User: One aspartate stands out at this site: an acid on a strand of the target, in reach of the binder's longest loop. The target is thymidylate synthase from Pseudomonadota, possibly just one domain of it, and the binder is a nanobody.
Target sequence: MGQVELRLSDCVRIARDVMARQVGEDVVMLDLARGDYFGLDSVGARVWQLMGEGKTLAEVCNVMMQEYEVSRETIEHDVTMLAEELAARGLIIPG
Starting binder sequence: EVQLAESGGGLVEPGGSLRLSCAASGRTISEFTLGWGRQAPGKQRELVATISRQGFIKYVDSVKGRFTISRDNAKNTVYLQMNSLKPEDTAVYYCNARLRNLDEPPSDSWGQGTQVTVSS

Structure prediction before any mutation:
Amino acid sequence: MGQVELRLSDCVRIARDVMARQVGEDVVMLDLARGDYFGLDSVGARVWQLMGEGKTLAEVCNVMMQEYEVSRETIEHDVTMLAEELAARGLIIPG
Amino acid sequence: EVQLAESGGGLVEPGGSLRLSCAASGRTISEFTLGWGRQAPGKQRELVATISRQGFIKYVDSVKGRFTISRDNAKNTVYLQMNSLKPEDTAVYYCNARLRNLDEPPSDSWGQGTQVTVSS
Repeated sequence: MGQVELRLSDCVRIARDVMARQVGEDVVMLDLARGDYFGLDSVGARVWQLMGEGKTLAEVCNVMMQEYEVSRETIEHDVTMLAEELAARGLIIPG
Repeated sequence: EVQLAESGGGLVEPGGSLRLSCAASGRTISEFTLGWGRQAPGKQRELVATISRQGFIKYVDSVKGRFTISRDNAKNTVYLQMNSLKPEDTAVYYCNARLRNLDEPPSDSWGQGTQVTVSS
């Protein structure tokens, strides 16, 4: 319900009851607390991996720009939106 | 469920071009990460080109610069333009749609395939 607003200087942590597995270049996730099952494609999976390493969202964007041909404005928007969606679903915690 | 139907395969000489099409039905392709895989005789199927919902594109090195994937959400169709074809590109080519979002369980769909043969 509540919206989480994340800034590029923020870090996030993976929620305790989330299990993620690499499937090819994608990630599938099981939220054990809610019994929900989700997936991220290769782009989202890479963002998820980098967030799990403790990078700030800005640092995630820097890595993504090295790996993809994308403008900073686009990747900053996409990473922030994905992070906010994950946080809204309780899959990551700001912090 | 999404159903995928490939077309555009055929026999072509080395250096030639083909354009593969994949018509989707049942669901709109805007919901999917799309791709083209290929399976050569005696080998495992490999994805060679993918395009995300956001438009991010990835190619394997062996086709980069020669193949172009694109999507037309209005026509519910995904394409693979194949230029500078080599005998090594000979394979059955499969359209792929992967559902990866935060609202539904993940799923994968593949078409029946279209044969591409590159020979002198």
That aspartate is D26. What meets it, and what surrounds it?

Reply: In the starting model, the binder's R98 and R100, both in CDR3, form salt bridges with the target's D26. Further along CDR3, L102 packs against the target's F38, E85, L86 and R89, while D103 pairs with R89. In CDR2, F56 covers a largely nonpolar patch of the target (V43, Y68, V70, I75), and K58 pairs with E25. In CDR1, T33 hydrogen-bonds to D41. Numbering runs sequentially along each chain.

The structures are computed, and every effect described here rests on how a structure-predicting model rates the interface, not on a measurement. Whether any of these designs really binds is unknown. A variant becomes the parent sequence only if it is predicted to beat the current one.

User: Trial 1 combines R100K and P105K in CDR3. R100 packs on the target's D26, G39, L40 and D41 as well as pairing with D26; P105 rests on Y37. Is the double variant a stronger binder?

Reply: No, it is predicted to be a much weaker one, so the parent sequence stays. The model doesn't place either lysine reliably, so there are no new contacts to read. K100 keeps the positive charge, so loss of charge can't be the explanation there. K105 may suffer from putting a charge where a nonpolar proline met an aromatic ring, but the pair can't be separated.

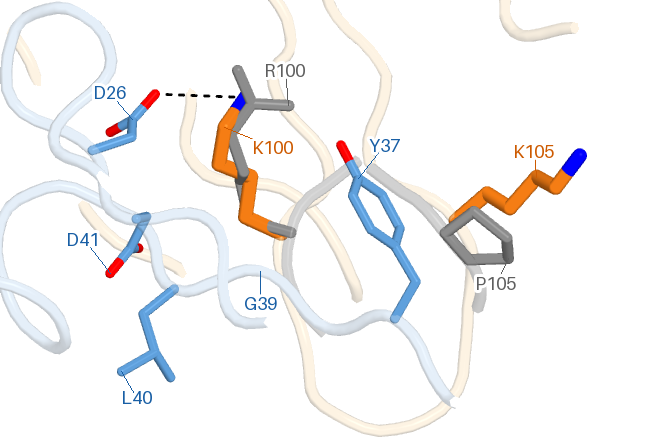
R100K and P105K near the target's D26, Y37, G39, L40 and D41, with the old side chains gray, the new ones orange and the target's residues blue. The close-ups each come from a single predicted structure, whose polar contacts are dashed; the text follows the consensus of the predictions, so the two can differ.

User: Trial 2 is F56L in CDR2. F56 lies on the target's V43, Y68, V70 and I75. Is the substitution expected to be affinity-enhancing or affinity-reducing?

Reply: Expected to be neither; it comes out about level, and the parent sequence keeps F56. L56 still packs on V43 and V70 but gives up Y68 and I75, while the neighboring Q54 now packs on the target's D78. Leucine is smaller but still nonpolar, which probably explains why so little changes.

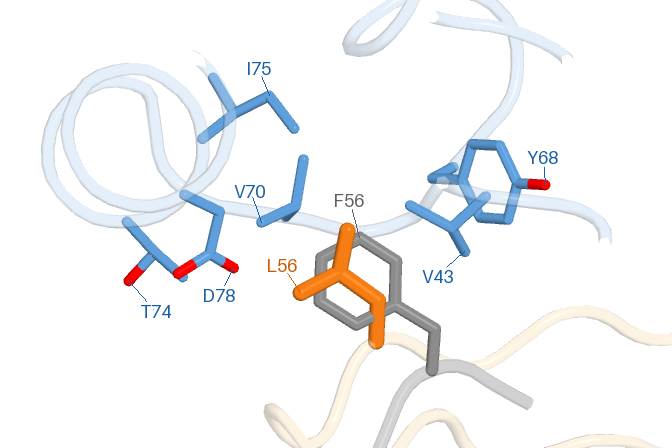
F56L near the target's V43, Y68, V70, T74, I75 and D78.

User: Trial 3 puts an acid at the same place, F56D, and adds R98L, which removes one of the salt bridges to D26. What would you expect that to do to the strength of binding?

Reply: Probably weaken it, and by a wide margin. The parent sequence is unchanged. Neither new side chain has a dependable modelled position. Both changes look unfavorable on paper: D56 sets a charge against a nonpolar patch, and L98 cannot pair with the target's D26. The trial doesn't say which matters more.

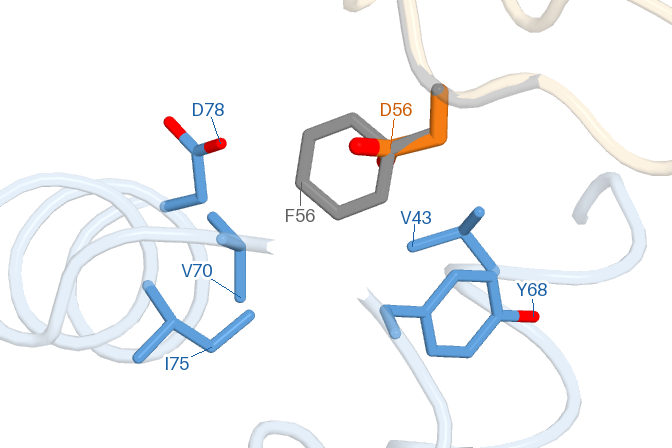
F56D laid onto the earlier design's pose, near the target's V43, Y68, V70, I75 and D78.

User: Trial 4 brings back F56L, this time with R98Y. F56 and R98 have the same partners as before, the nonpolar patch and D26. What is the expected binding outcome?

Reply: Probably diminished binding, a plain loss, so neither substitution is kept. The new contacts are too uncertain to describe. F56L alone was neutral in this same parent, so suspicion falls on R98Y, or on the two together. Tyrosine is bulky and lacks arginine's charge, a likely handicap beside the target's D26.

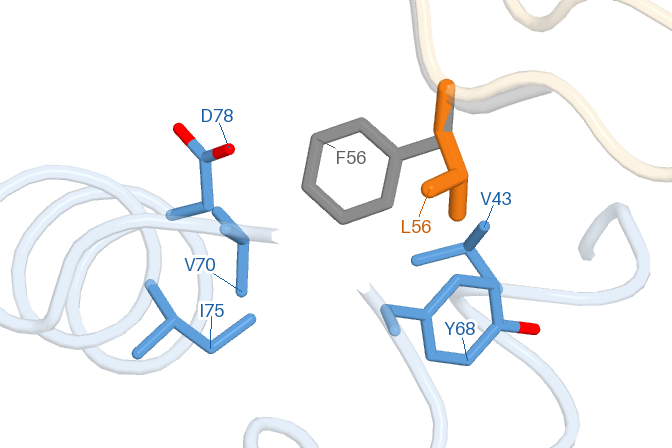
F56L laid onto the earlier design's pose, near the target's V43, Y68, V70, I75 and D78.

User: Trial 5 pairs Q54L in CDR2 with R98L. Q54 only grazes the target's D78, and R98 holds its salt bridge to D26. What does this do to the binding?

Reply: It is predicted to impair it badly, and the parent sequence stands. The model gives no trustworthy placement for either leucine. R98L also featured in the heavy loss of trial 3, which fits the idea that the target's D26 wants a polar or charged partner. Still, R98L has never been tried alone.

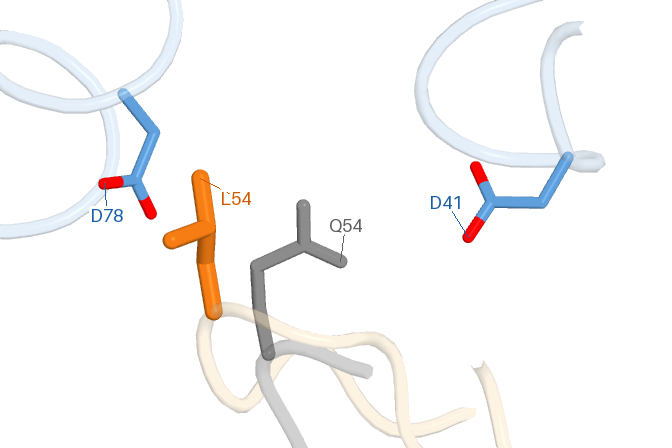
Q54L near the target's D41 and D78.

User: Trial 6 is a single substitution at that position, R98H. The arginine's one listed contact is the salt bridge with D26. Should R98H be considered a gain-of-binding variant?

Reply: Yes, it is predicted to gain binding, and by a large margin. H98 joins the parent sequence. It hydrogen-bonds to the target's D26 and also packs on it. Elsewhere, Q54 gains a hydrogen bond to D78, and the backbone of I57 bonds with that of E69, while N101 loses its backbone bond with G39. Histidine is more compact than arginine yet still polar, which may suit a close fit against this acid.

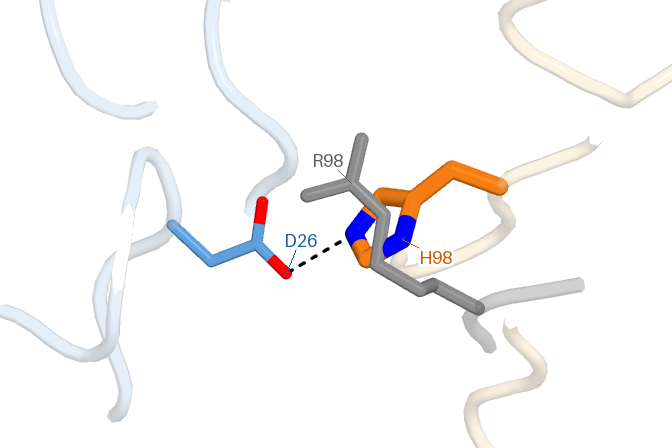
R98H near the target's D26.

User: Trial 7 is I57N in CDR2. I57 now has that backbone-to-backbone hydrogen bond with the target's E69 and packs on it too. Is the I57N variant a stronger binder?

Reply: No, it is predicted to be a far weaker binder, so I57 stays. N57 still packs on E69, but the backbone bond is gone, and so is Q54's hydrogen bond to D78. The side chain's contact survives, so the likelier problem is the lost backbone bond.

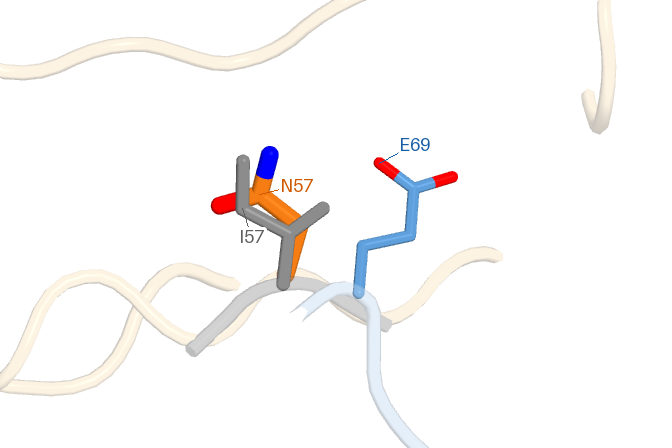
I57N near the target's E69.

User: Trial 8 makes two changes, Q54M in CDR2 and N101H in CDR3. Q54 hydrogen-bonds to the target's D78 and packs on it; N101 hardly meets G39. Enhancing or reducing?

Reply: Expected to be enhancing, by a plain margin. M54 and H101 both enter the parent sequence. M54 trades the contacts with D78 for packing on T74, and H101 hydrogen-bonds to the target's E85. L102 and D103 also shift their packing nearby. A new polar partner for E85 may help, but the two substitutions came together and their shares are unknown.

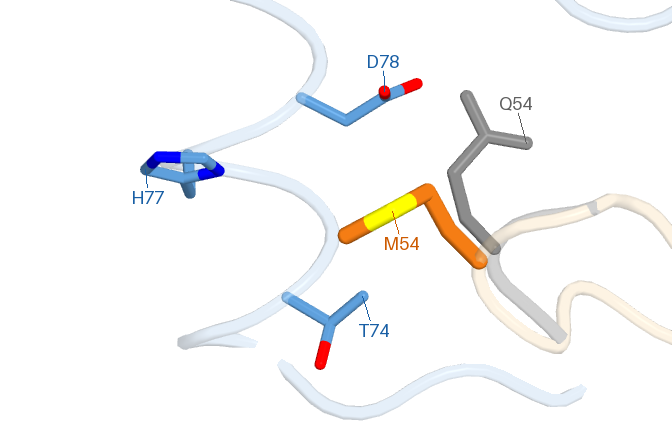
Q54M near the target's T74, H77 and D78.

User: Trial 9 returns to position 57 with I57K. The isoleucine packs on the target's E69 and bonds to it through the backbone. What would you expect this to do to binding, if anything?

Reply: Probably nothing; the prediction is about level, and the parent sequence keeps I57. K57 retains both the backbone bond and the packing on E69. Compared with I57N, this suggests that the backbone bond matters more here than the kind of side chain.

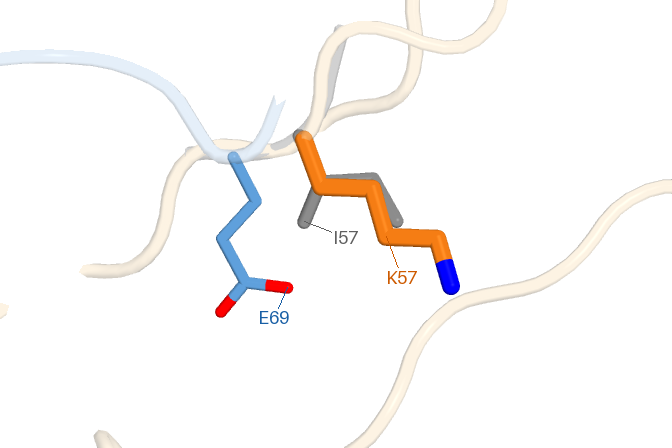
I57K near the target's E69.

User: Trial 10 reverses two earlier gains at once, H98R and H101N. H98 hydrogen-bonds to and packs on the target's D26, and H101 hydrogen-bonds to E85. What is the expected binding outcome?

Reply: Probably much diminished binding, so both histidines stay. R98 recovers its salt bridge with D26, N101 its backbone bond with G39, and K58 its salt bridge with E25. But the bond to E85 goes, and I57 loses its contacts with E69. A returning salt bridge evidently doesn't guarantee a better prediction, though the two reversals can't be told apart.

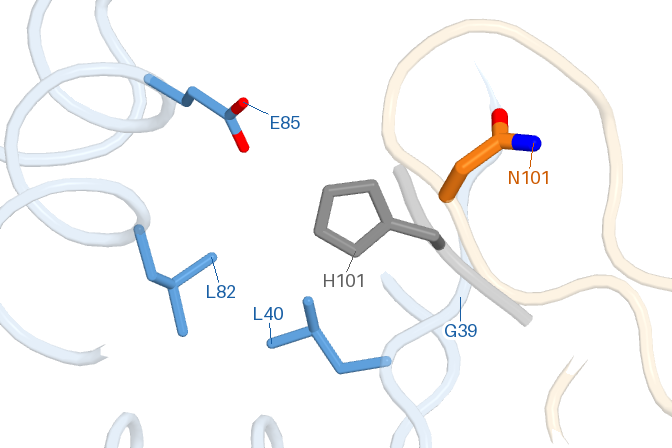
H101N near the target's G39, L40, L82 and E85.

User: Trial 11 is K58V in CDR2. In the current parent, K58 packs on the target's Y68. What does the substitution do to binding?

Reply: It is predicted to impair binding severely, and K58 is kept. V58 has no steady contact with the target. I57 also stops packing on E69, and R100 on D41. Valine is shorter and uncharged, so it probably can't replace lysine's reach to Y68.

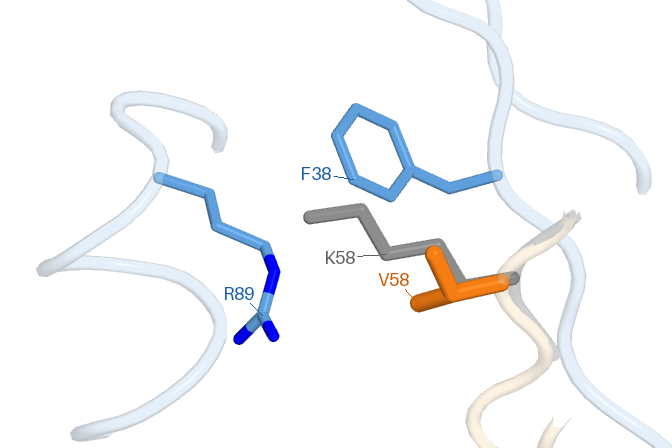
K58V near the target's F38 and R89, with the old binder laid onto the new pose.

User: Trial 12 joins I57Y to R100W. I57 has its backbone bond and packing at E69. R100 has the salt bridge with D26, packing on D26, G39, L40 and D41, and a backbone bond with D41. Does this count as a gain-of-binding variant?

Reply: No, it is predicted to lose binding heavily, and the parent sequence holds. Neither aromatic residue is placed with any certainty. Tryptophan has no charge to pair with the target's D26, a likely weakness, but Y57 may contribute as well.

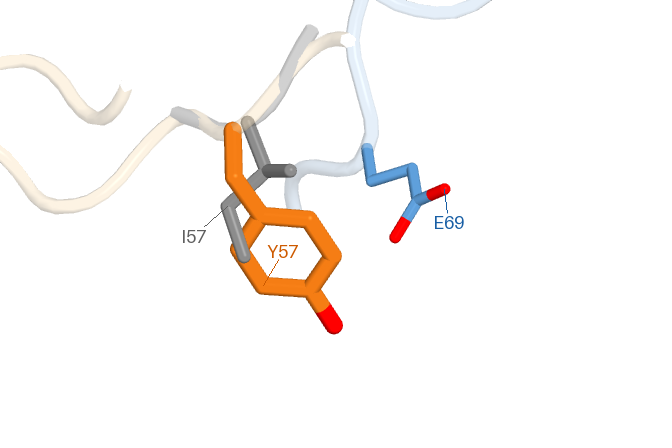
I57Y laid onto the earlier design's pose, near the target's E69.

User: Trial 13 tests proline by itself at position 57, I57P, with the same contacts to E69 at stake. Is it a stronger binder?

Reply: No, a much weaker one by prediction, so I57 remains. The modelled interface is too unsure to read. Proline lacks the backbone N–H that other residues have, so it is probably poorly suited to a position that relies on a backbone hydrogen bond.

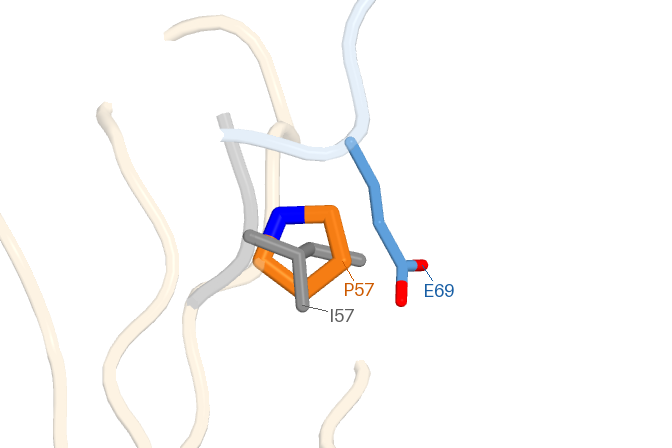
I57P laid onto the earlier design's pose, near the target's E69.

User: Trial 14 has H98E and L102H, both in CDR3. H98 sits against the target's D26. L102 bonds to G39 through the backbone and packs on L40, E85 and R89. Affinity-enhancing or affinity-reducing?

Reply: Expected to be strongly reducing, and neither is carried forward. No reliable new contacts emerge. E98 would bring a negative charge up to the target's own acid, which should repel it, but L102H is an untested change alongside it.

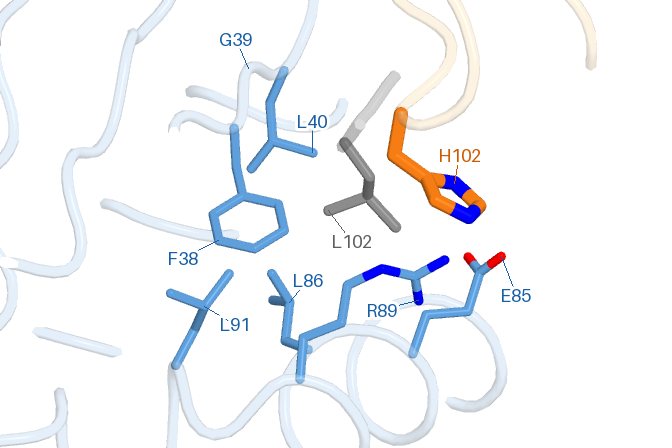
L102H laid onto the earlier design's pose, near the target's F38, G39, L40, E85, L86, R89 and L91.

User: Trial 15 then takes L102H alone, from the same parent sequence and the same starting contacts. What would you expect it to do?

Reply: Probably weaken binding a great deal, so L102 stays. H102 packs only on the target's F38. Also lost are T33's hydrogen bond to D41, H101's to E85, and D103's packing on F38. Polar histidine is probably a poor stand-in for leucine's nonpolar packing. This substitution alone is enough for a large predicted loss, so trial 14 reveals little about H98E.

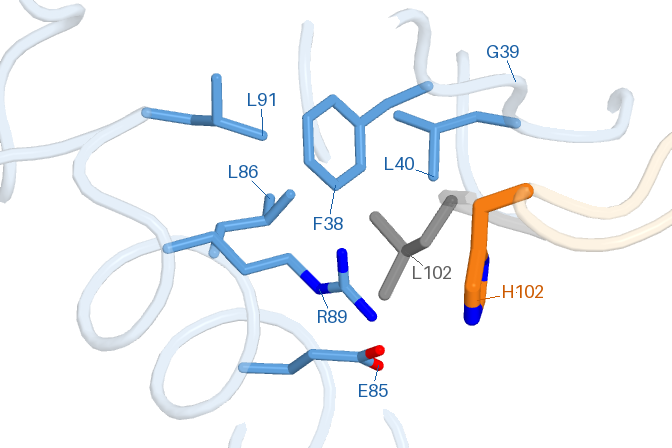
L102H near the target's F38, G39, L40, E85, L86, R89 and L91.

User: Trial 16 repeats F56L, now with H98, M54 and H101 in place. In this parent, F56 packs on the target's V43, Y68, V70, T74, I75 and D78. What is the expected binding outcome?

Reply: Probably improved binding, by a plain margin, and L56 joins the parent sequence. It packs on V43, Y68 and V70, while M54 now packs on D78. The same substitution was neutral in trial 2, so its value seems to depend on its surroundings. The smaller leucine may leave more room for M54.

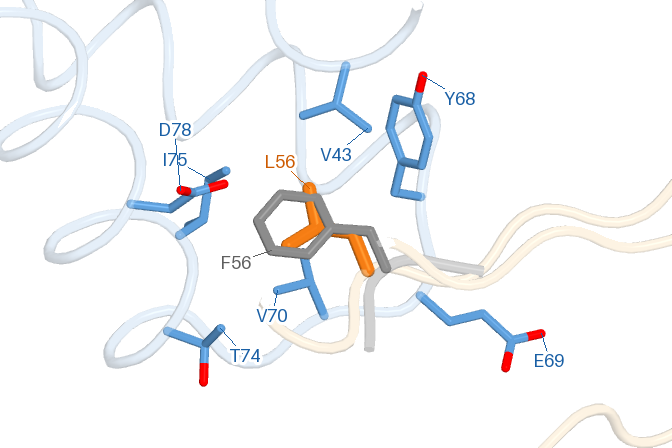
F56L near the target's V43, Y68, E69, V70, T74, I75 and D78.

User: Trial 17 combines T33S in CDR1 with L102D in CDR3. T33 hydrogen-bonds to the target's D41, and L102 has its backbone bond with G39 and packing on L40, E85 and R89. What does the pair do to binding?

Reply: It is predicted to impair binding severely, and the parent sequence is unchanged. Neither residue settles into a clear position. Serine keeps threonine's hydroxyl, whereas D102 swaps a nonpolar side chain for a charge close to the target's E85. That makes L102D the likelier culprit, though the trial doesn't prove it.

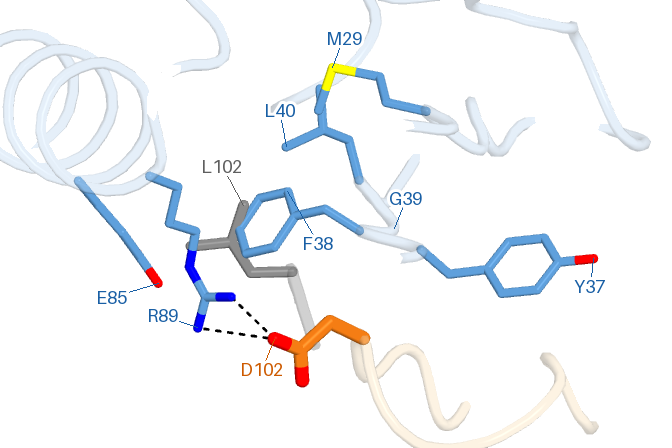
L102D near the target's M29, Y37, F38, G39, L40, E85 and R89.

User: Which sequence is best overall, and how does it compare with the start?

Reply: The parent sequence set in trial 16, carrying Q54M, F56L, R98H and N101H. It is predicted to be far better than the starting design, with a confidently modelled interface.
Best binder sequence: EVQLAESGGGLVEPGGSLRLSCAASGRTISEFTLGWGRQAPGKQRELVATISRMGLIKYVDSVKGRFTISRDNAKNTVYLQMNSLKPEDTAVYYCNAHLRHLDEPPSDSWGQGTQVTVSS

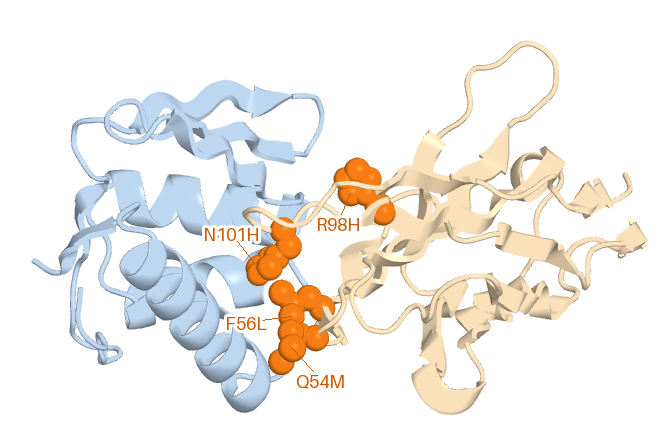
The whole final complex, with the target pale blue, the binder pale orange, and the side chains that differ from the start shown as orange spheres.

User: What does this target want from a binder, then?

Reply: The predictions favor a compact, polar residue at 98 facing the target's D26. Histidine beats arginine there when tested alone. Leucine, tyrosine and glutamate all appear in losing variants, but always beside another change. At 100, arginine pairs with the same acid and is best kept; lysine and tryptophan were tried only in losing pairs.

At 102, the predictions favor nonpolar leucine. Histidine alone is costly, and aspartate fails in company with T33S. H101 offers the target's E85 a hydrogen bond, and M54 packs near D78, but they arrived together, so their separate worth is open.

In CDR2, position 56 wants a nonpolar side chain on V43, Y68 and V70. Leucine matches phenylalanine in the first setting and beats it in the later one; aspartate appears only in a losing pair. Position 57 should keep its backbone bond with E69: isoleucine and lysine both do, while asparagine loses it and proline is predicted to do badly. K58 should stay long enough to reach Y68, since valine is not.

The things to avoid, then, are acids facing the target's D26 or E85, charge on the nonpolar patch, and anything that disturbs the backbone at 57. T33 and D103, which meet D41 and R89, look worth keeping, but neither has been tested alone.